Variants of a minibinder against a PmoA family protein

The target is a PmoA family protein from Actinomycetes.

Target sequence: MILCPSSDSSDSLKLSRDEASFGLTAHGVELLRYTFRSDTAPSECPAPHLHPLRTLAGQVVSANRPHDHRWHKGLTMTLSHVSGQNFWGGPTFDATAPGHGYVQLDNVGCLRHEGFDELECDGRELRLTERLTWLTARGEEWFTEVRTLRVHDVDATAGAWTLRFGSVLTNVSGRDLEIGSPTTAGRPAAGYTGLFWRGPRDMTHGSVLADGDLEGGEVMGRTAAWLAYSSPHDEVDAASTLVFEQDPDEEGTTHWFVRSEPFPAVAPSPAFHEELVLPAGDALRRHSRIVVADGLWDRAAVTGYLKEHPW

Starting binder sequence: RELSPEVREEMQEMAFSFKDMIAEYREKGLSEGQVRAFAESYKRRFANILMRLAGDDDEDVAEQFYELF

Folding the sequences together gives this model.
Amino acid sequence: MILCPSSDSSDSLKLSRDEASFGLTAHGVELLRYTFRSDTAPSECPAPHLHPLRTLAGQVVSANRPHDHRWHKGLTMTLSHVSGQNFWGGPTFDATAPGHGYVQLDNVGCLRHEGFDELECDGRELRLTERLTWLTARGEEWFTEVRTLRVHDVDATAGAWTLRFGSVLTNVSGRDLEIGSPTTAGRPAAGYTGLFWRGPRDMTHGSVLADGDLEGGEVMGRTAAWLAYSSPHDEVDAASTLVFEQDPDEEGTTHWFVRSEPFPAVAPSPAFHEELVLPAGDALRRHSRIVVADGLWDRAAVTGYLKEHPW
Amino acid sequence: RELSPEVREEMQEMAFSFKDMIAEYREKGLSEGQVRAFAESYKRRFANILMRLAGDDDEDVAEQFYELF
């Protein structure tokens, strides 16, 4: 078990670790647990992931292996379609299949933890650098990844904390790889790929706001500087907000995948409408920021917070 | 009645997840009576979720979901 150095105050970040995961606690609440060695079934695309995620008030804002989609893994990096491989889990959308839709194929890969080059917690911030390998269903190494996580701005007064999730995926397959989504494969309005947040069903029918005065279902497949998902929790008198952003200097165009029904989900997709070709030796670089907050934030609360906390 | 693509594709994914879950229960040694009871409960839950997504309380949604098994 690795323990953070801390002051003796309860507001210090504290890290605890076992052989397969670590947890990060502040103010008596485990804000996140990162599983870096997953033992789920091969058909689910075993992969490092964050779950549970919690607000400072203690509310869980993620779901892992929910009964409706056992391959959904809280918050994690995915690539749903890569040159015929599936680094998402479950069935693959195939417009040419009998019945036109999802089929279980022998194409589901996995993400293997290789080690941490950095895992430090100084009482105020967590910083992590992790090496991963993405393996196809046949065990071929198609990507190496340098993953970075950072937790900062843990503020009990504001009731909010910030997670940064960075992913640099280098194509090591020796050939060009085509990165797509169920939408590039023919499924309308289903461009999920990239970082994916699966929320708990008790936040279903939540409010979706996005930059540019976009809201609700009109955000799907659109660009926006930020997206906020806010919801009461169905079975307790509490509410939560998550605010998603991508690095404004990031190459390419991010289009938002977002659902409030039949469960909450958000993905800042790099390949919503069109496939991305990643040449051999090149890297895909993605960097997200997520604010996890207590309560229901309206547009003014979101924009005010983001103004005080620039990228 | 023809389902929207959104409802149809979610139905397909939920059916795969359901079948996987039931297989896991059998592998863990649950009795066929237990598996049957859980299967019926989950089938009803998923059908209700799909009907809400469809926007109607539609028996066709539930029937089509059950036909995947």
């Amino acid at each position: 078990m690795i323990l953070c150095p801390s002051s003796d105050s309860s507001d210090s970040l504290k890290l605890s670790r076992d052989e397969a995961s670590f947890g990060l606690t502040a103010h008596g609440v485990e804000l996140l647990r990162y599983t870096f060695r997953s033992d789920t079934a091969p058909s689910e695309c075993p992969a490092p992931h964050l779950h549970p995620l919690r607000t400072l008030a203690g509310q869980v804002v993620s779901a892992n292996r929910p009964h409706d989609h056992r391959w959904h893994k809280g918050l994690t990096m995915t690539l749903s379609h890569v040159s015929g491989q599936n680094f998402w889990g479950g069935p693959t959308f195939d417009a040419t299949a009998p019945g036109h839709g999802y089929v279980q194929l022998d194409n589901v890969g996995c993400l293997r933890h290789e080690g941490f080059d950095e895992l430090e917690c100084d009482g105020r911030e967590l910083r992590l650098t992790e090496r991963l390998t993405w393996l196809t269903a046949r065990g071929e190494e198609w990507f190496t990844e340098v993953r970075t996580l950072r937790v900062h701005d843990v503020d009990a007064t504001a009731g909010a904390w910030t997670l940064r999730f960075g992913s640099v995926l280098t194509n090591v397959s020796g050939r060009d790889l085509e990165i797509g989504s169920p939408t590039t494969a023919g499924r309308p309005a289903a461009g999920y790929t990239g970082l994916f947040w699966r929320g708990p069903r008790d936040m279903t029918h939540g409010s979706v706001l996005a930059d540019g005065d976009l809201e609700g279902g009109e955000v799907m497949g659109r660009t926006a500087a930020w997206l906020a998902y806010s919801s009461p929790h169905d079975e307790v008198d509490a509410a939560s907000t998550l605010v998603f952003e991508q690095d404004p200097d990031e190459e390419g165009t991010t289009h938002w995948f977002v659902r409030s029904e039949p469960f909450p989900a958000v993905a800042p997709s790099p390949a919503f409408h069109e496939e991305l070709v990643l040449p051999a030796g090149d890297a895909l670089r993605r960097h997200s920021r997520i604010v996890v907050a207590d309560g229901l934030w309206d547009r003014a609360a979101v924009t005010g917070y983001l103004k005080e906390h620039p990228w | 009645r023809e389902l929207s693509p959104e409802v149809r594709e979610e139905m397909q994914e939920m059916a795969f997840s359901f079948k996987d879950m039931i297989a896991e229960y059998r592998e863990k040694g649950l009795s066929e009576g237990q598996v049957r009871a859980f299967a019926e409960s989950y089938k009803r839950r998923f059908a209700n979720i799909l009907m809400r997504l469809a926007g109607d309380d539609d028996e066709d949604v539930a029937e089509q979901f059950y036909e995947l098994f």

All the structures and binding outcomes here come from computer predictions, not from measurements.

1. We begin with M21N, in the binder's first helix, where methionine rests against target H67 and R70. Compared with the starting design, this mutation is expected to hurt binding badly. The binder no longer has a reliable placement on the target, so we have no new contacts to inspect. Perhaps asparagine's short, flat amide fits poorly where the flexible methionine lay.

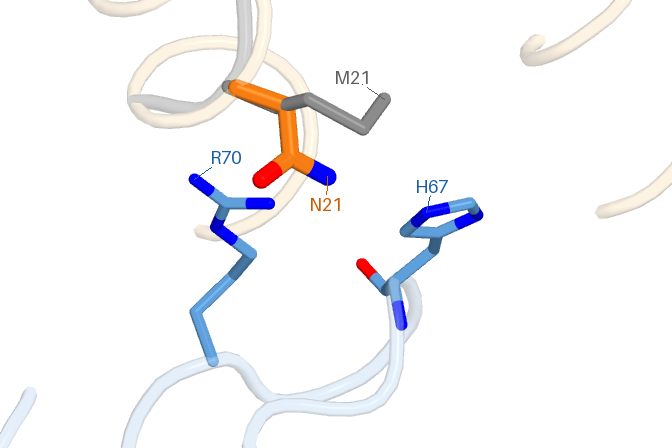
M21N laid onto the earlier design's pose, with the old side chain in gray, the new one in orange, and target H67 and R70 in blue. The close-ups each come from a single predicted structure, whose polar contacts are dashed; the text goes by what most predictions agree on, which may be fewer bonds.

2. S17F changes a first-helix serine that hydrogen-bonds to the target backbone from H67 through R70 and touches D68 and W71. We expect it to hurt severely, and the predicted complex becomes uncertain. A phenyl ring cannot make the hydroxyl's hydrogen bonds, and it is probably too large to sit so close to this loop.

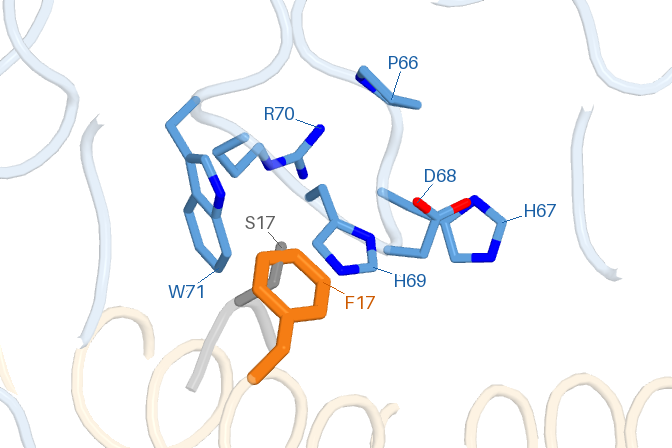
S17F beside the target loop from P66 to W71.

3. With M21D, aspartate replaces the methionine lying against target H67 and R70. This is expected to hurt a great deal, and no trustworthy arrangement of the two proteins emerges. An acid can pair with arginine, but only with the right geometry, and the same target loop carries D68, which may repel it.

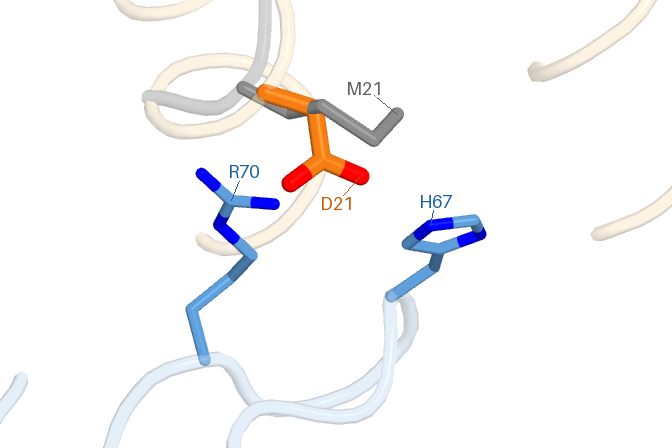
M21D overlaid on the earlier pose, with target H67 and R70.

4. M21E puts a longer acid in place of that same methionine, next to target H67 and R70. It too is expected to hurt badly, leaving the binder's position unresolved. Extra reach does not rescue the acid, which suggests that a carboxylate is poorly accommodated here despite the neighboring arginine.

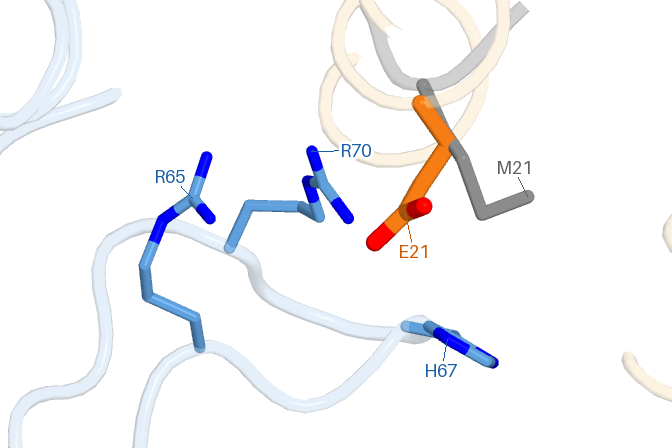
M21E on the earlier pose, with target R65, H67 and R70.

5. E6G/M14H alters two first-helix residues: E6 forms a salt bridge with target R259, and M14 leans on target D68. Together the mutations are expected to hurt heavily, and the model cannot settle on a complex. Glycine removes a charge and tends to loosen helices, while histidine puts a polar ring in place of a pliable chain. Either or both could be responsible.

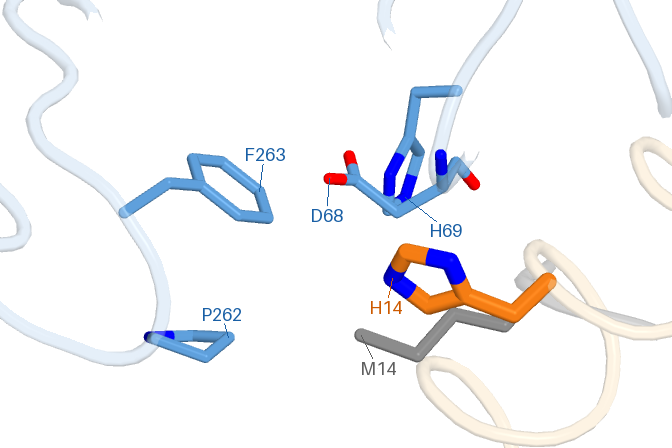
M14H superposed on the earlier pose, with target D68, H69, P262 and F263.

6. S17T/L53R changes the serine bonded to the target's H67 to R70 backbone, along with a second-helix leucine that just grazes target R259. The pair is expected to hurt greatly, with no dependable interface remaining. Threonine keeps a hydroxyl, but its extra methyl may crowd the loop, and the new arginine may be repelled by R259. We cannot separate the two effects.

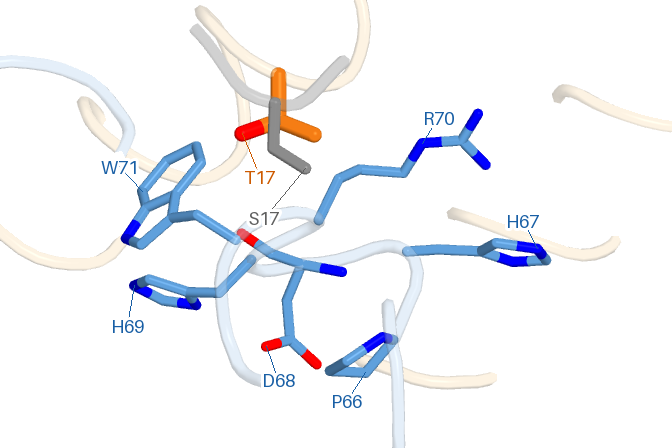
S17T laid onto the earlier pose, beside target P66 through W71.

7. E24D shortens a first-helix glutamate that forms salt bridges with target R65 and R70. Predicted binding is about unchanged, so the starting design remains the best design so far. The aspartate pairs with R70 alone, which suggests that one salt bridge is enough at this position.

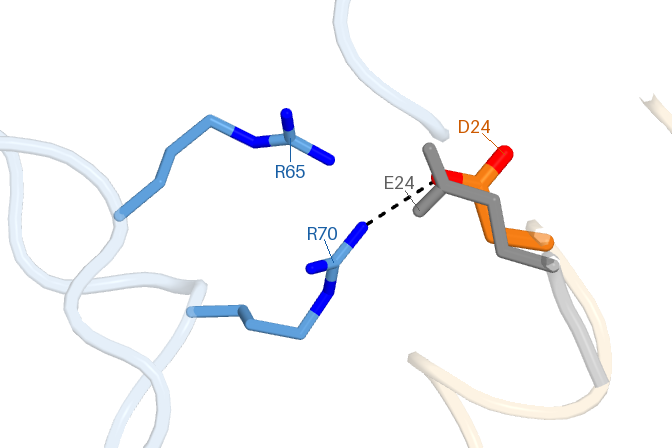
E24D with target R65 and R70.

8. D20P replaces a first-helix aspartate that sits near another negative charge, target E44. We expect this mutation to hurt severely, and the binder cannot be placed with confidence. Any relief from repulsion is probably outweighed by damage to the helix, since proline lacks the backbone amide hydrogen that a helical turn uses.

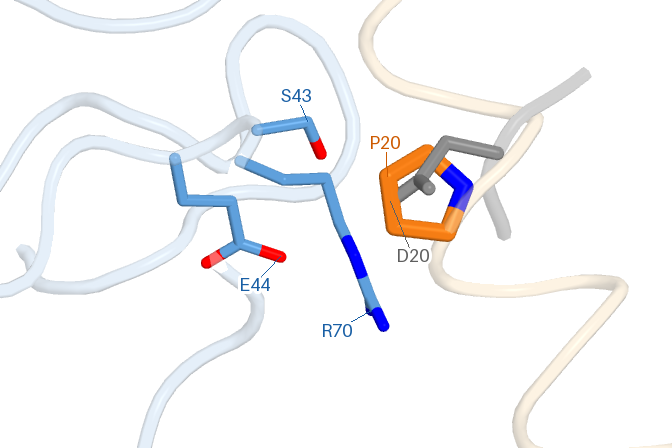
D20P overlaid on the earlier pose, with target S43, E44 and R70.

9. In the second helix, L53Y swaps the leucine that brushes target R259 for tyrosine. The change is expected to hurt badly, and it yields no convincing complex. So light an original contact does not explain so large a loss, though there may be too little room for the ring.

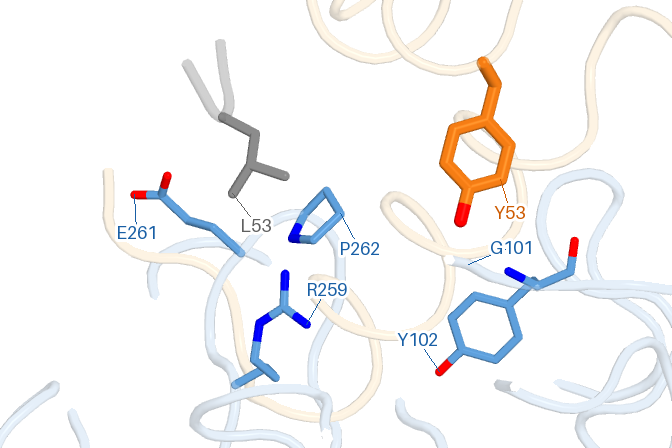
L53Y on the earlier pose, with target G101, Y102, R259, E261 and P262.

10. F16G removes a first-helix ring that nestles among target P91, Y102, V103 and Q104. This is expected to hurt a great deal, and the docking becomes unreliable. The likely cost is twofold: glycine leaves a largely nonpolar patch uncovered, and it makes the helix more flexible.

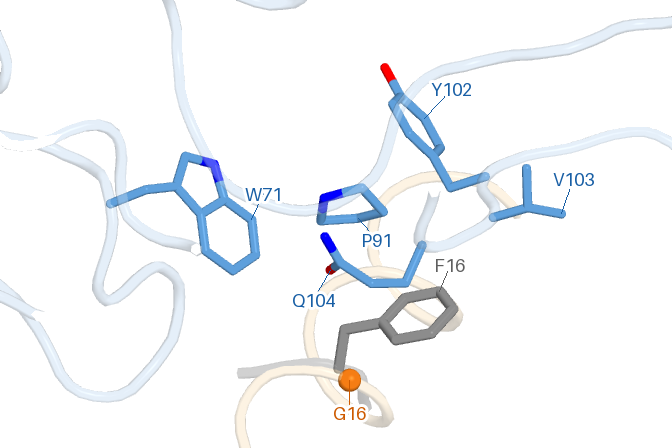
F16G superposed on the earlier pose, with target W71, P91, Y102, V103 and Q104.

11. E6K reverses the charge of the first-helix glutamate paired with target R259. The reversal is expected to hurt heavily, with no clear bound position. Lysine is probably unwelcome beside the arginine. The loss also fits the idea that removing this acid contributes to the E6G/M14H result.

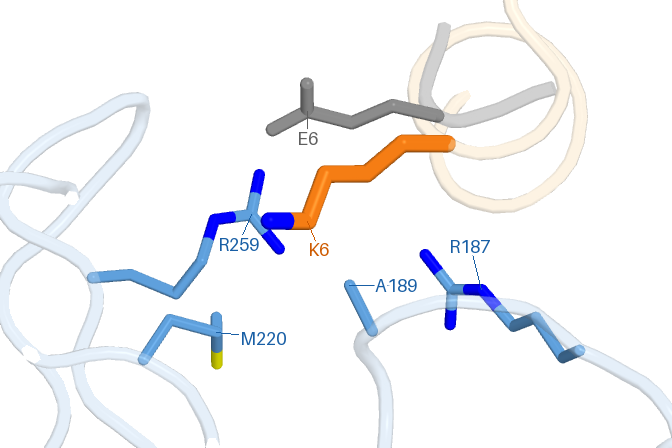
E6K laid onto the earlier pose, with target R187, A189, M220 and R259.

12. Y42M changes a second-helix tyrosine that both touches and hydrogen-bonds to target H67. This mutation is expected to help, and the variant becomes the best design so far. Methionine gives up the hydrogen bond but stays against H67, and binder F38 now contacts that histidine too. A slimmer, flexible side chain may let nonpolar groups close more snugly around the ring.

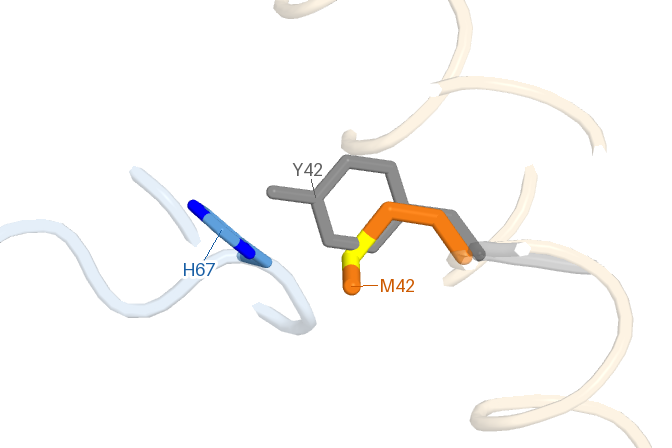
Y42M next to target H67.

13. On top of Y42M comes E9G/M21S, both in the first helix. E9 lies against target F93, Y102 and R187 and forms a salt bridge with R187, while M21 touches target H67 and R70. We expect the combination to help, and both mutations are carried forward. G9 only skims Y102 and R187, whereas S21 keeps contact with R70 and adds a hydrogen bond to it. Nearby, binder P5 meets target P188, and target R187 makes a backbone hydrogen bond with binder E6 and a salt bridge with binder E10. E6 loses its bridge to target R259, so that pairing is evidently not indispensable. Serine's small hydroxyl may fit where the amide and acids do not, and glycine may let the start of the helix resettle, but neither mutation is tested alone.

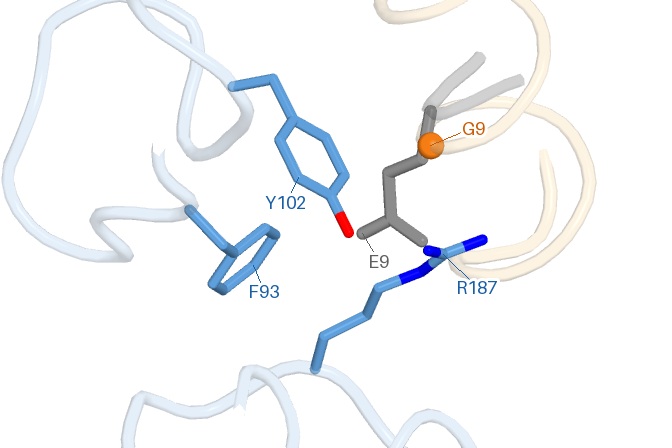
E9G with target F93, Y102 and R187.

14. F18L, added to Y42M/E9G/M21S, replaces a first-helix phenylalanine that has only glancing contact with target H67. Relative to the best design so far, it is expected to help, and it is kept. Leucine hardly reaches H67 either, but binder S21 gains a hydrogen bond to that histidine, and binder E6 regains its salt bridge with target R259. The benefit therefore seems indirect, perhaps from a small shift in how the helix sits.

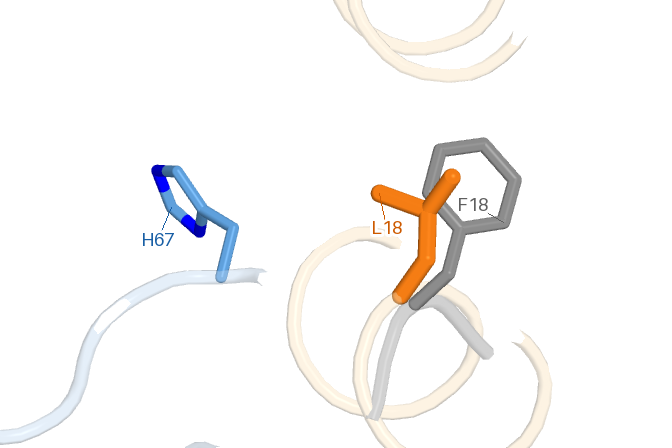
F18L beside target H67.

The best design overall carries E9G/F18L/M21S/Y42M. It has a confidently modelled interface and is predicted to bind far better than the starting design.

Final binder sequence: RELSPEVRGEMQEMAFSLKDSIAEYREKGLSEGQVRAFAESMKRRFANILMRLAGDDDEDVAEQFYELF

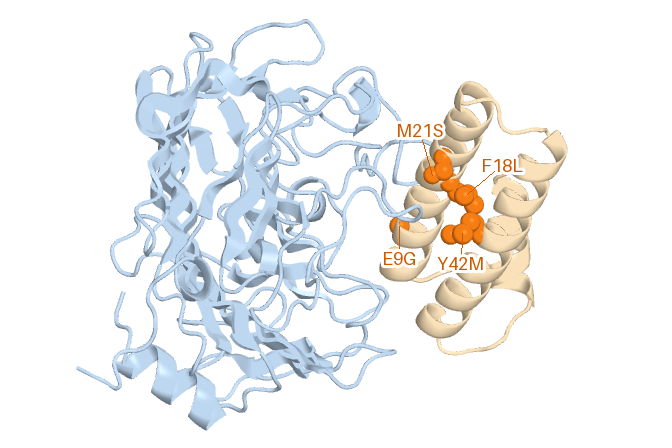
The whole final complex, with the target in pale blue, the binder in pale orange, and the side chains that differ from the start as orange spheres.

So what does this target want from a binder? The predictions favor an unbroken helix laid along the target's H67 to W71 loop, with small hydroxyl side chains facing it. Binder S17 hydrogen-bonds to the loop's backbone, and S21 bonds to target H67 and R70. Around them, nonpolar side chains are favored: binder F38, M42 and F46 gather around target H67, and M14 lies against target D68 and P262. Binder position 16 appears to need a large hydrophobic group, such as phenylalanine, to cover target P91 and Y102 to Q104, while at position 18 leucine is preferred to phenylalanine.

The predictions also favor keeping acids where they can reach the target's arginines. Binder E6 and E10 pair with R259, E13 with R187, and E24 with R65 and R70, although aspartate does about as well at 24. They argue against lysine at binder position 6, glycine at 16, a bulky ring at 17, proline at 20, asparagine or an acid at 21, and tyrosine at 53.